# Reading a nanobody's interface with a DUF2969 protein

The starting design is a nanobody modelled against a DUF2969 family protein from Lactobacillaceae, lying across a strand and a helix.

Target: MAKKEKTIAVSVKDIDRAGQLVEQILIQDRVIGEVVADGTKFKAQLMGSDQIFIVRSQEEGLETILAQYHLHQG

Starting nanobody: QVQLQESGGGLVQAGGSLRLSCAASGSVSGYTYHTWYRQAPGKQREWVATMLYTGTLFYASSVEGRFTLSRDNAKNTVYLQMNSLKPEDTAVYYCNLSDPSSIYWGQGTQVTVSS

Numbering is sequential along each chain, not an antibody scheme. In the binder's CDR2, Leu57 and Tyr59 pair backbones with the target strand at Lys6, Ile8 and Val10. Binder Phe58 and framework Trp47 cover nonpolar side chains of strand and helix. Binder Thr35, Tyr37, Arg45 and Ser98 meet the helix's acidic Glu59 and Glu63.

All structures here are predicted, and every verdict on binding is computed from them, not measured. Each candidate changes the reference, meaning the best binder so far.

## Candidate 1

Problem: Judge L52W/Y53F/T54S/F58V: does predicted binding drop?

Solution: Yes, it drops sharply. In the reference's CDR2, Leu52 and Thr54 meet target His70, while Phe58 spans target Ile8, Val10, Leu66 and Tyr69. Valine may underfill that patch and tryptophan may crowd the helix, but the candidate cannot be placed reliably enough to tell.

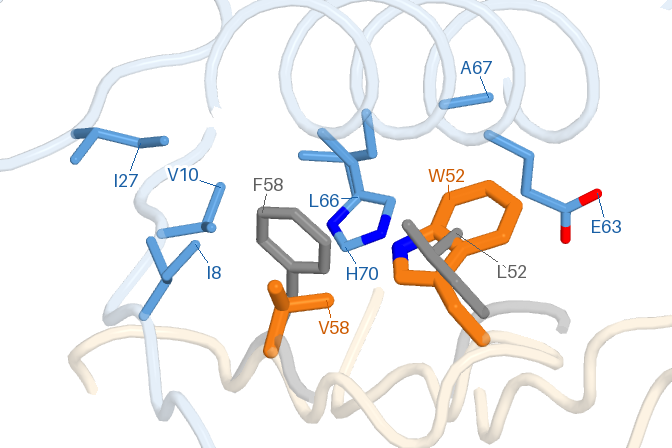
F58V and L52W near target Ile8, Leu66 and His70, with old side chains gray, new ones orange and target residues blue. Here and below, any dashes link polar atoms that lie close in one sampled model; only those that persist from model to model count as bonds in the text.

## Candidate 2

Problem: Does T54D/S98R/S102G improve predicted binding?

Solution: Yes, it goes up, and this becomes the reference. In CDR3, Ser98 only hydrogen-bonds to target Glu63. Arg98 forms a salt bridge there and also reaches target Thr64 and the Glu60 backbone. Asp54 preserves the hydrogen bond to target His70, and position 102 stays clear. A positive charge plausibly suits this acidic stretch, though the changes are not tested separately.

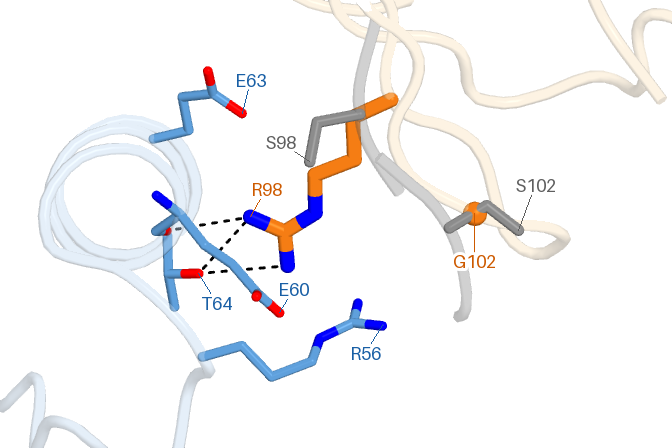
S98R and S102G with target Glu60, Glu63 and Thr64.

## Candidate 3

Problem: Would you expect Y33F/F58S/Y59I to loosen the modelled hold?

Solution: Yes, it loosens greatly. Phe33 in CDR1 still meets target Ala67, and Ile59 keeps the strand pairing. Ser58, however, retains only target Leu66 from the patch the ring covers, and binder Thr56 loses its bond to target His70. Lost nonpolar burial is the likeliest cause.

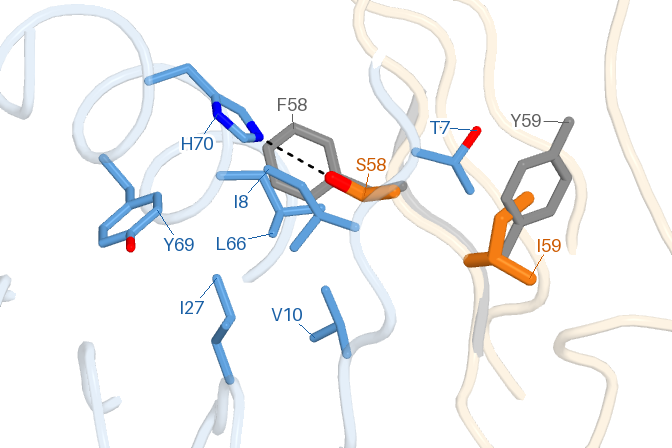
F58S and Y59I with target Ile8, Val10 and Leu66.

## Candidate 4

Problem: Does V28I/T56V/I103L hurt predicted binding?

Solution: No, it is essentially unchanged, and the reference stays. Val56 rests against target His70 without threonine's hydrogen bond. Leu103 leaves target Glu60 and only grazes Glu63, while CDR1 position 28 remains off the interface. The lost contacts seem dispensable.

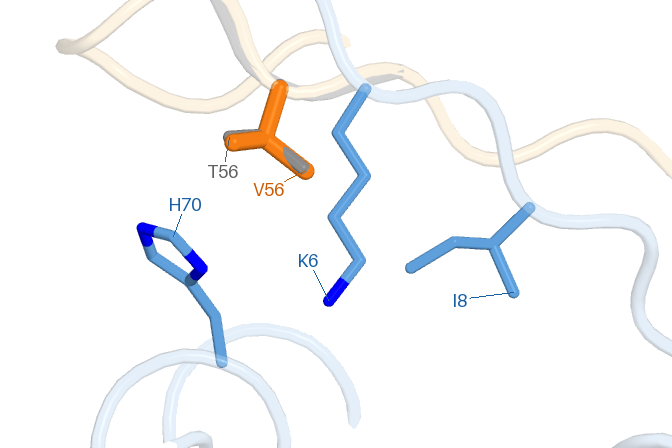
T56V with target Lys6 and His70.

## Candidate 5

Problem: Imagine the reference with L57W/F58H/Y59R/I103V. How would its predicted affinity compare?

Solution: It is far lower, and no dependable binding mode emerges. Besides trimming Ile103 in CDR3, this rewrites the CDR2 segment lying along the target strand. Polar histidine may be a poor fit for Phe58's greasy site.

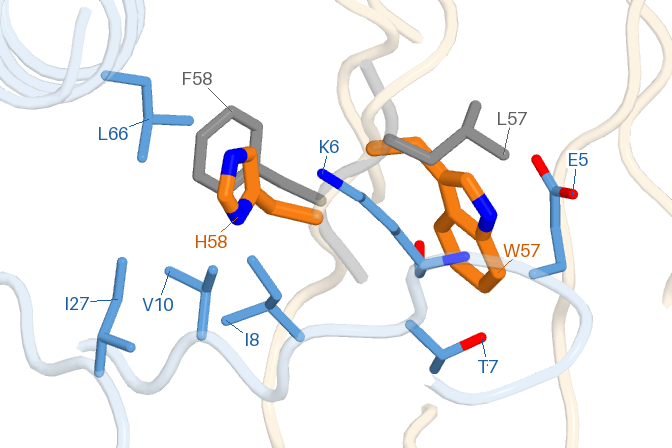
F58H and L57W near target Lys6, Ile8 and Val10.

## Candidate 6

Problem: Judge L52M/T56V/L57T/I103L: does computed binding fall?

Solution: No, it holds steady, so the changes are not kept. Flexible Met52 adds target Leu66 to leucine's contacts, and Thr57 keeps the strand pairing while adding a bond to target Lys6's backbone. Val56 and Leu103 again give up a hydrogen bond and a contact. Gains and losses may cancel.

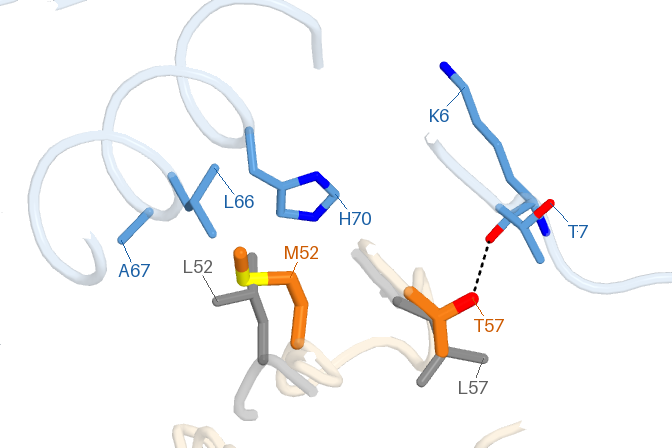
L57T and L52M with target Lys6, Leu66 and His70.

## Candidate 7

Problem: Does Y33F/T35V/T50V/L52M make for better predicted binding?

Solution: No, it is worse. Met52 trades target Ala67 for Leu66, while Phe33 and Val50 keep their predecessors' contacts. In CDR1, Val35 presses against target Glu63, which threonine only brushes. Removing hydroxyls near that carboxylate may be costly.

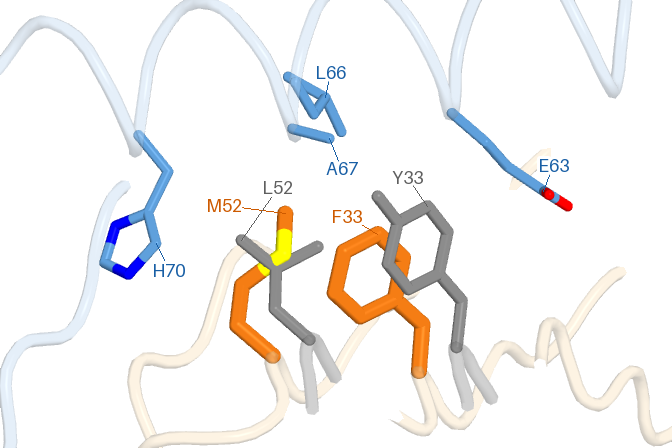
L52M and Y33F with target Glu63, Leu66 and Ala67.

## Candidate 8

Problem: Would you expect G30I/T56V/L57T/I103L to weaken the predicted grip?

Solution: Yes, it weakens. Thr57 adds hydrogen bonds to the target strand, while Val56 and Leu103 shed contacts. This differs from candidate 6 by having G30I and lacking L52M. Position 30 never meets the target, so losing glycine might strain CDR1, but the contacts do not settle it.

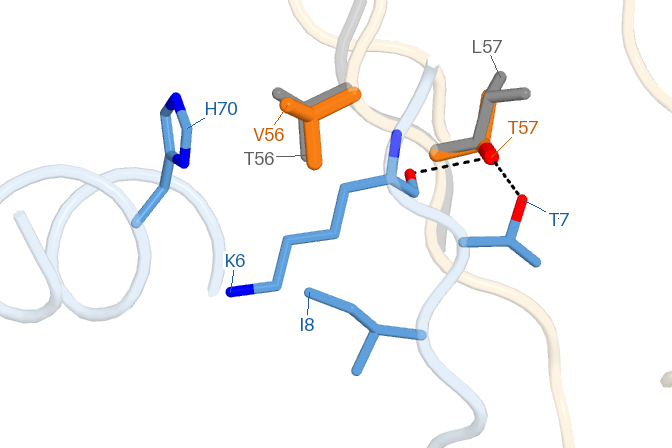
L57T and T56V with target Lys6, Thr7 and His70.

## Candidate 9

Problem: Does T35S/L57F/Y59D hurt modelled binding?

Solution: Yes, it hurts. Ser35 gains a hydrogen bond to target Glu63, and binder Arg98 switches its salt bridge from there to Glu60. Asp59 maintains the strand pairing, but Phe57 loses the backbone bond to target Lys6, perhaps fraying the paired edge.

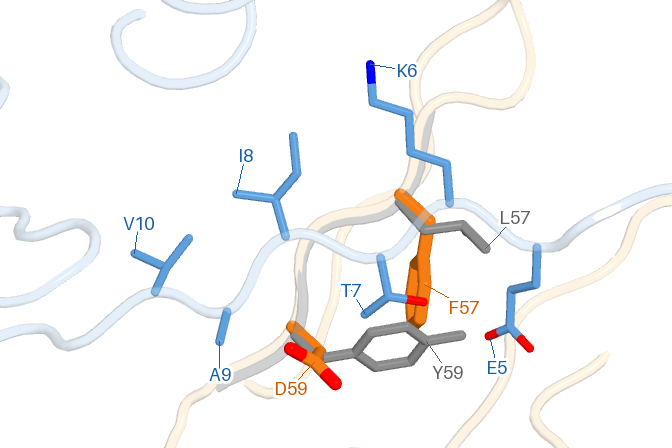
Y59D and L57F with target Lys6, Thr7 and Ile8.

## Candidate 10

Problem: Picture the reference carrying Y33K/F58I/N96E/R98Y. How does its predicted affinity compare?

Solution: It is much lower, with no trustworthy placement. The rings at 33 and 58 disappear, as does Arg98's salt bridge. Glu96 also puts a negative charge in CDR3 near target Glu63, where repulsion is plausible.

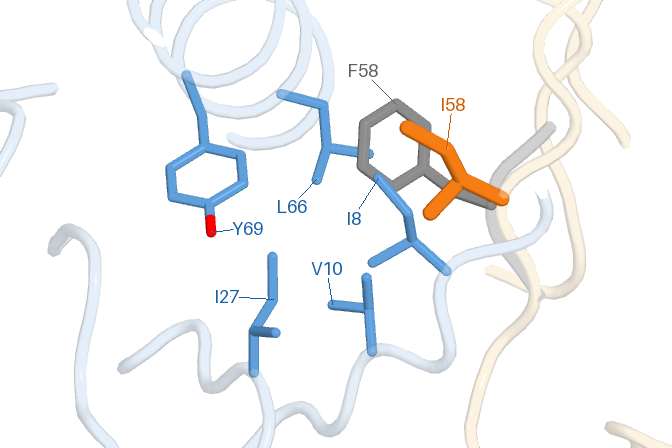
F58I near target Ile8, Val10, Leu66 and Tyr69.

## Candidate 11

Problem: Judge Y33F/L52Y/R98K: does predicted binding decline?

Solution: Yes, steeply. Lys98 keeps the salt bridge to target Glu63 but lacks arginine's additional hydrogen bonds. Phe33 shifts from target Ala67 to Glu63, and bulky Tyr52 leaves target His70 while gaining Leu66. Preserving the charge is not enough in this combination.

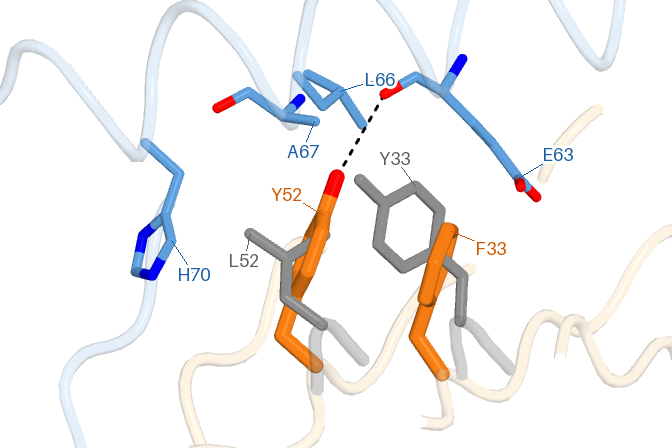
L52Y and Y33F with target Glu63, Ala67 and His70.

## Candidate 12

Problem: Does Y33W/L57F/Y59T strengthen computed binding?

Solution: No, it is far weaker. The strand pairing survives and Phe57 adds contacts, but Thr59 no longer leans on target Thr7. Trp33 stays at target Ala67, while binder Leu52 loses that contact and Thr56 its bond to target His70. The larger ring may displace its neighbours.

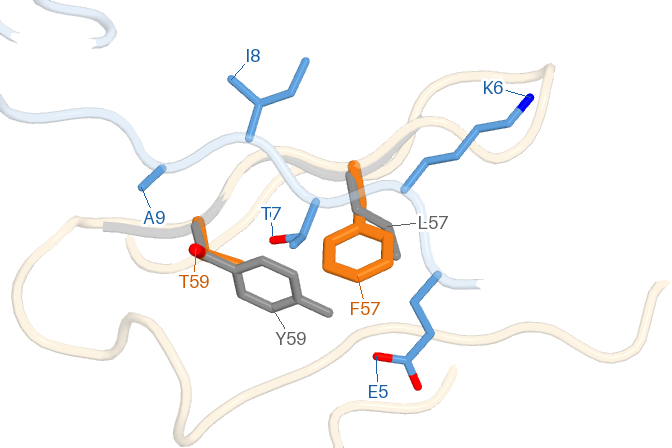
L57F and Y59T with target Glu5, Lys6 and Thr7.

## Candidate 13

Problem: Would you expect Y31I/T32L/P100T/S101Y to loosen the predicted hold?

Solution: No, it tightens, and this becomes the reference. None of these CDR1 and CDR3 positions holds a lasting target contact, before or after. Yet binder Tyr33 moves from target Ala67 to hydrogen-bond with Glu63, as Asn96 now does too, while Arg98's salt bridge shifts to target Glu60. The changes may work indirectly by reshaping the loops.

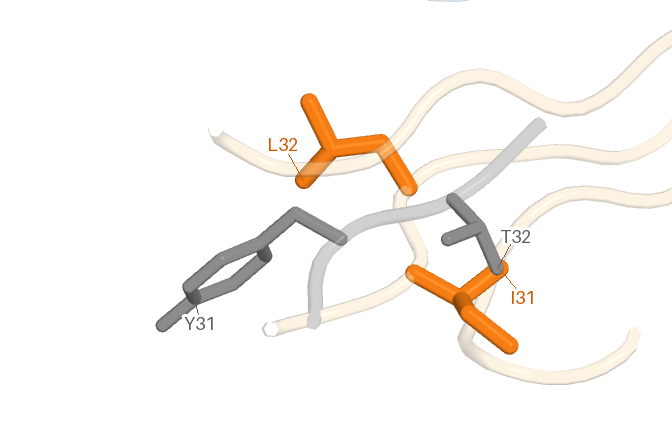
Y31I and T32L, with no target residue close enough to draw.

## Candidate 14

Problem: Does V28I/Y53S/I103T harm predicted binding?

Solution: No, it stays about level, and the reference stands. Positions 28 and 53 remain off the target, and the smaller Thr103 loses touch with target Glu60. Binder Tyr33 and Asn96 also lose their bonds to target Glu63, so those bonds alone probably do not explain the previous gain.

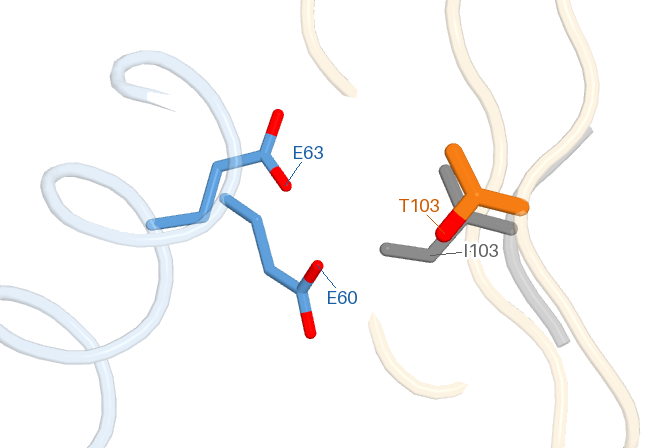
I103T with target Glu60 and Glu63.

## Candidate 15

Problem: Imagine a version differing only by L57F/Y59Q/R98L. How would its modelled affinity compare?

Solution: It is lower. Phe57 and Gln59 preserve the strand pairing. Leu98 lies against target Glu63 but cannot replace arginine's salt bridge to Glu60, and binder Thr35 takes over Tyr33's bond to Glu63. A greasy side chain probably suits this acidic surface poorly.

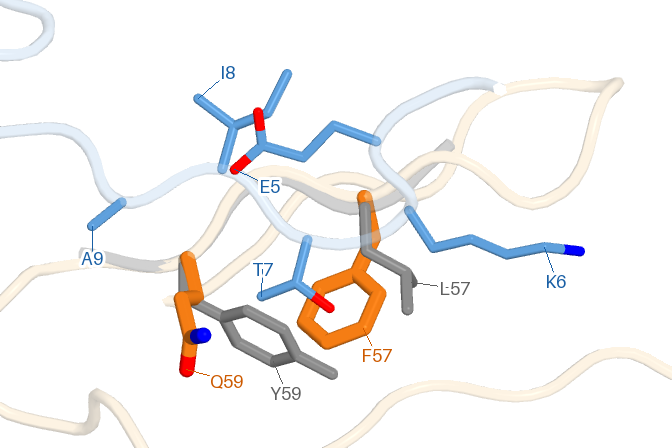
Y59Q and L57F with target Lys6, Thr7 and Ile8.

## Candidate 16

Problem: Judge L57F/F58Y/R98G: does predicted binding drop?

Solution: Yes, heavily. Phe57 stays paired, and Tyr58 covers the same patch as phenylalanine, though its hydroxyl may be unwelcome there. Gly98 makes no lasting contact, and binder Arg45 loses its salt bridge to target Glu59. New bonds from binder Thr35 and Thr50 to target Glu63 apparently cannot compensate.

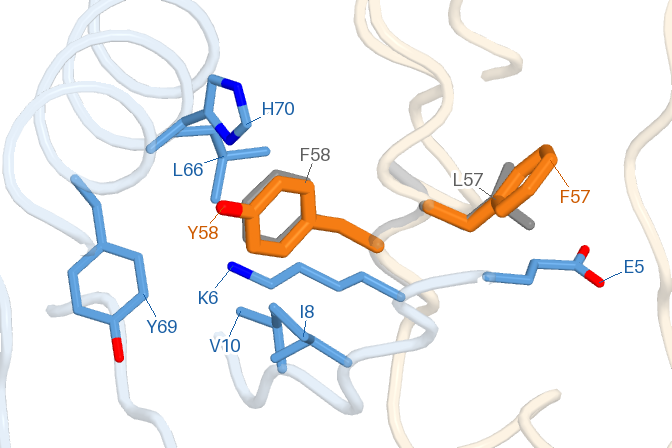
F58Y and L57F with target Ile8, Val10 and Tyr69.

## Candidate 17

Problem: Does L57R/F58H/N96L raise predicted affinity?

Solution: No, it falls a long way, and the binder's position is uncertain. His58 again brings polarity to the nonpolar patch, Arg57 may be repelled by target Lys6, and Leu96 cannot supply asparagine's bond to target Glu63. Any of these could contribute.

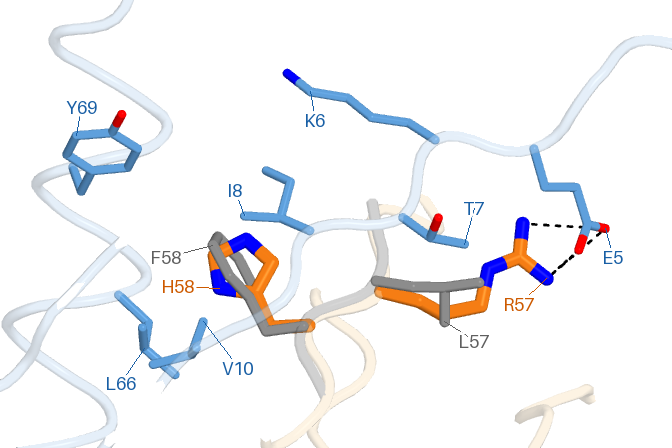
F58H and L57R near target Lys6, Ile8 and Leu66.

## Candidate 18

Problem: Would you expect F58W/Y59F/R98K to loosen the computed hold?

Solution: Yes, greatly. Trp58 extends phenylalanine's reach to target Ile27, and Phe59 keeps tyrosine's contacts. But Lys98 no longer engages the target, and binder Arg45 loses its salt bridge to target Glu59. The larger ring might shift the binder against the helix.

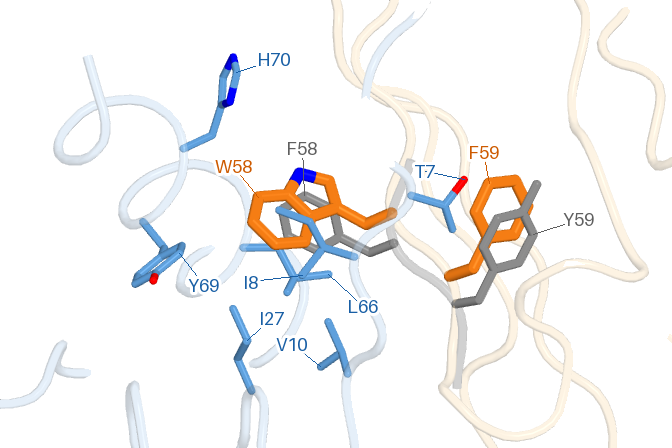
F58W and Y59F with target Val10, Ile27 and Tyr69.

## What the target wants

The best design is candidate 13, carrying T54D/S98R/S102G and Y31I/T32L/P100T/S101Y. It is predicted to bind far better than the start, with moderate confidence in its interface.

Final nanobody: QVQLQESGGGLVQAGGSLRLSCAASGSVSGILYHTWYRQAPGKQREWVATMLYDGTLFYASSVEGRFTLSRDNAKNTVYLQMNSLKPEDTAVYYCNLRDTYGIYWGQGTQVTVSS

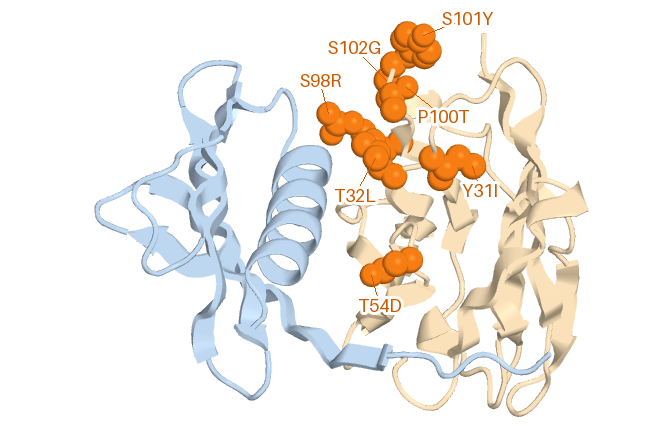
The whole final complex, with the target pale blue, the binder pale orange and side chains differing from the start as orange spheres.

The predictions favor a binder whose positions 57 to 59 pair with the target strand, with Phe58 and Trp47 covering the nonpolar patch around target Val10 and Leu66. Every candidate replacing Phe58 fares far worse, and every one replacing Tyr33, Tyr59 or Arg98 loses ground, although other changes always accompany them.

Along the acidic helix, they favor positive charges and hydrogen-bond donors: binder Arg45 at target Glu59, Arg98 at Glu60, and Tyr33, Tyr37 and Asn96 around Glu63. Near target His70, binder Leu52 and Asp54 fit, while positions 56 and 103 appear more forgiving.

They disfavor combinations that put aromatic rings at binder positions 52 or 57, alter the size or polarity of 58, or remove Arg98, even for lysine. Loop positions outside the interface also deserve attention, since changing them can shift predicted binding.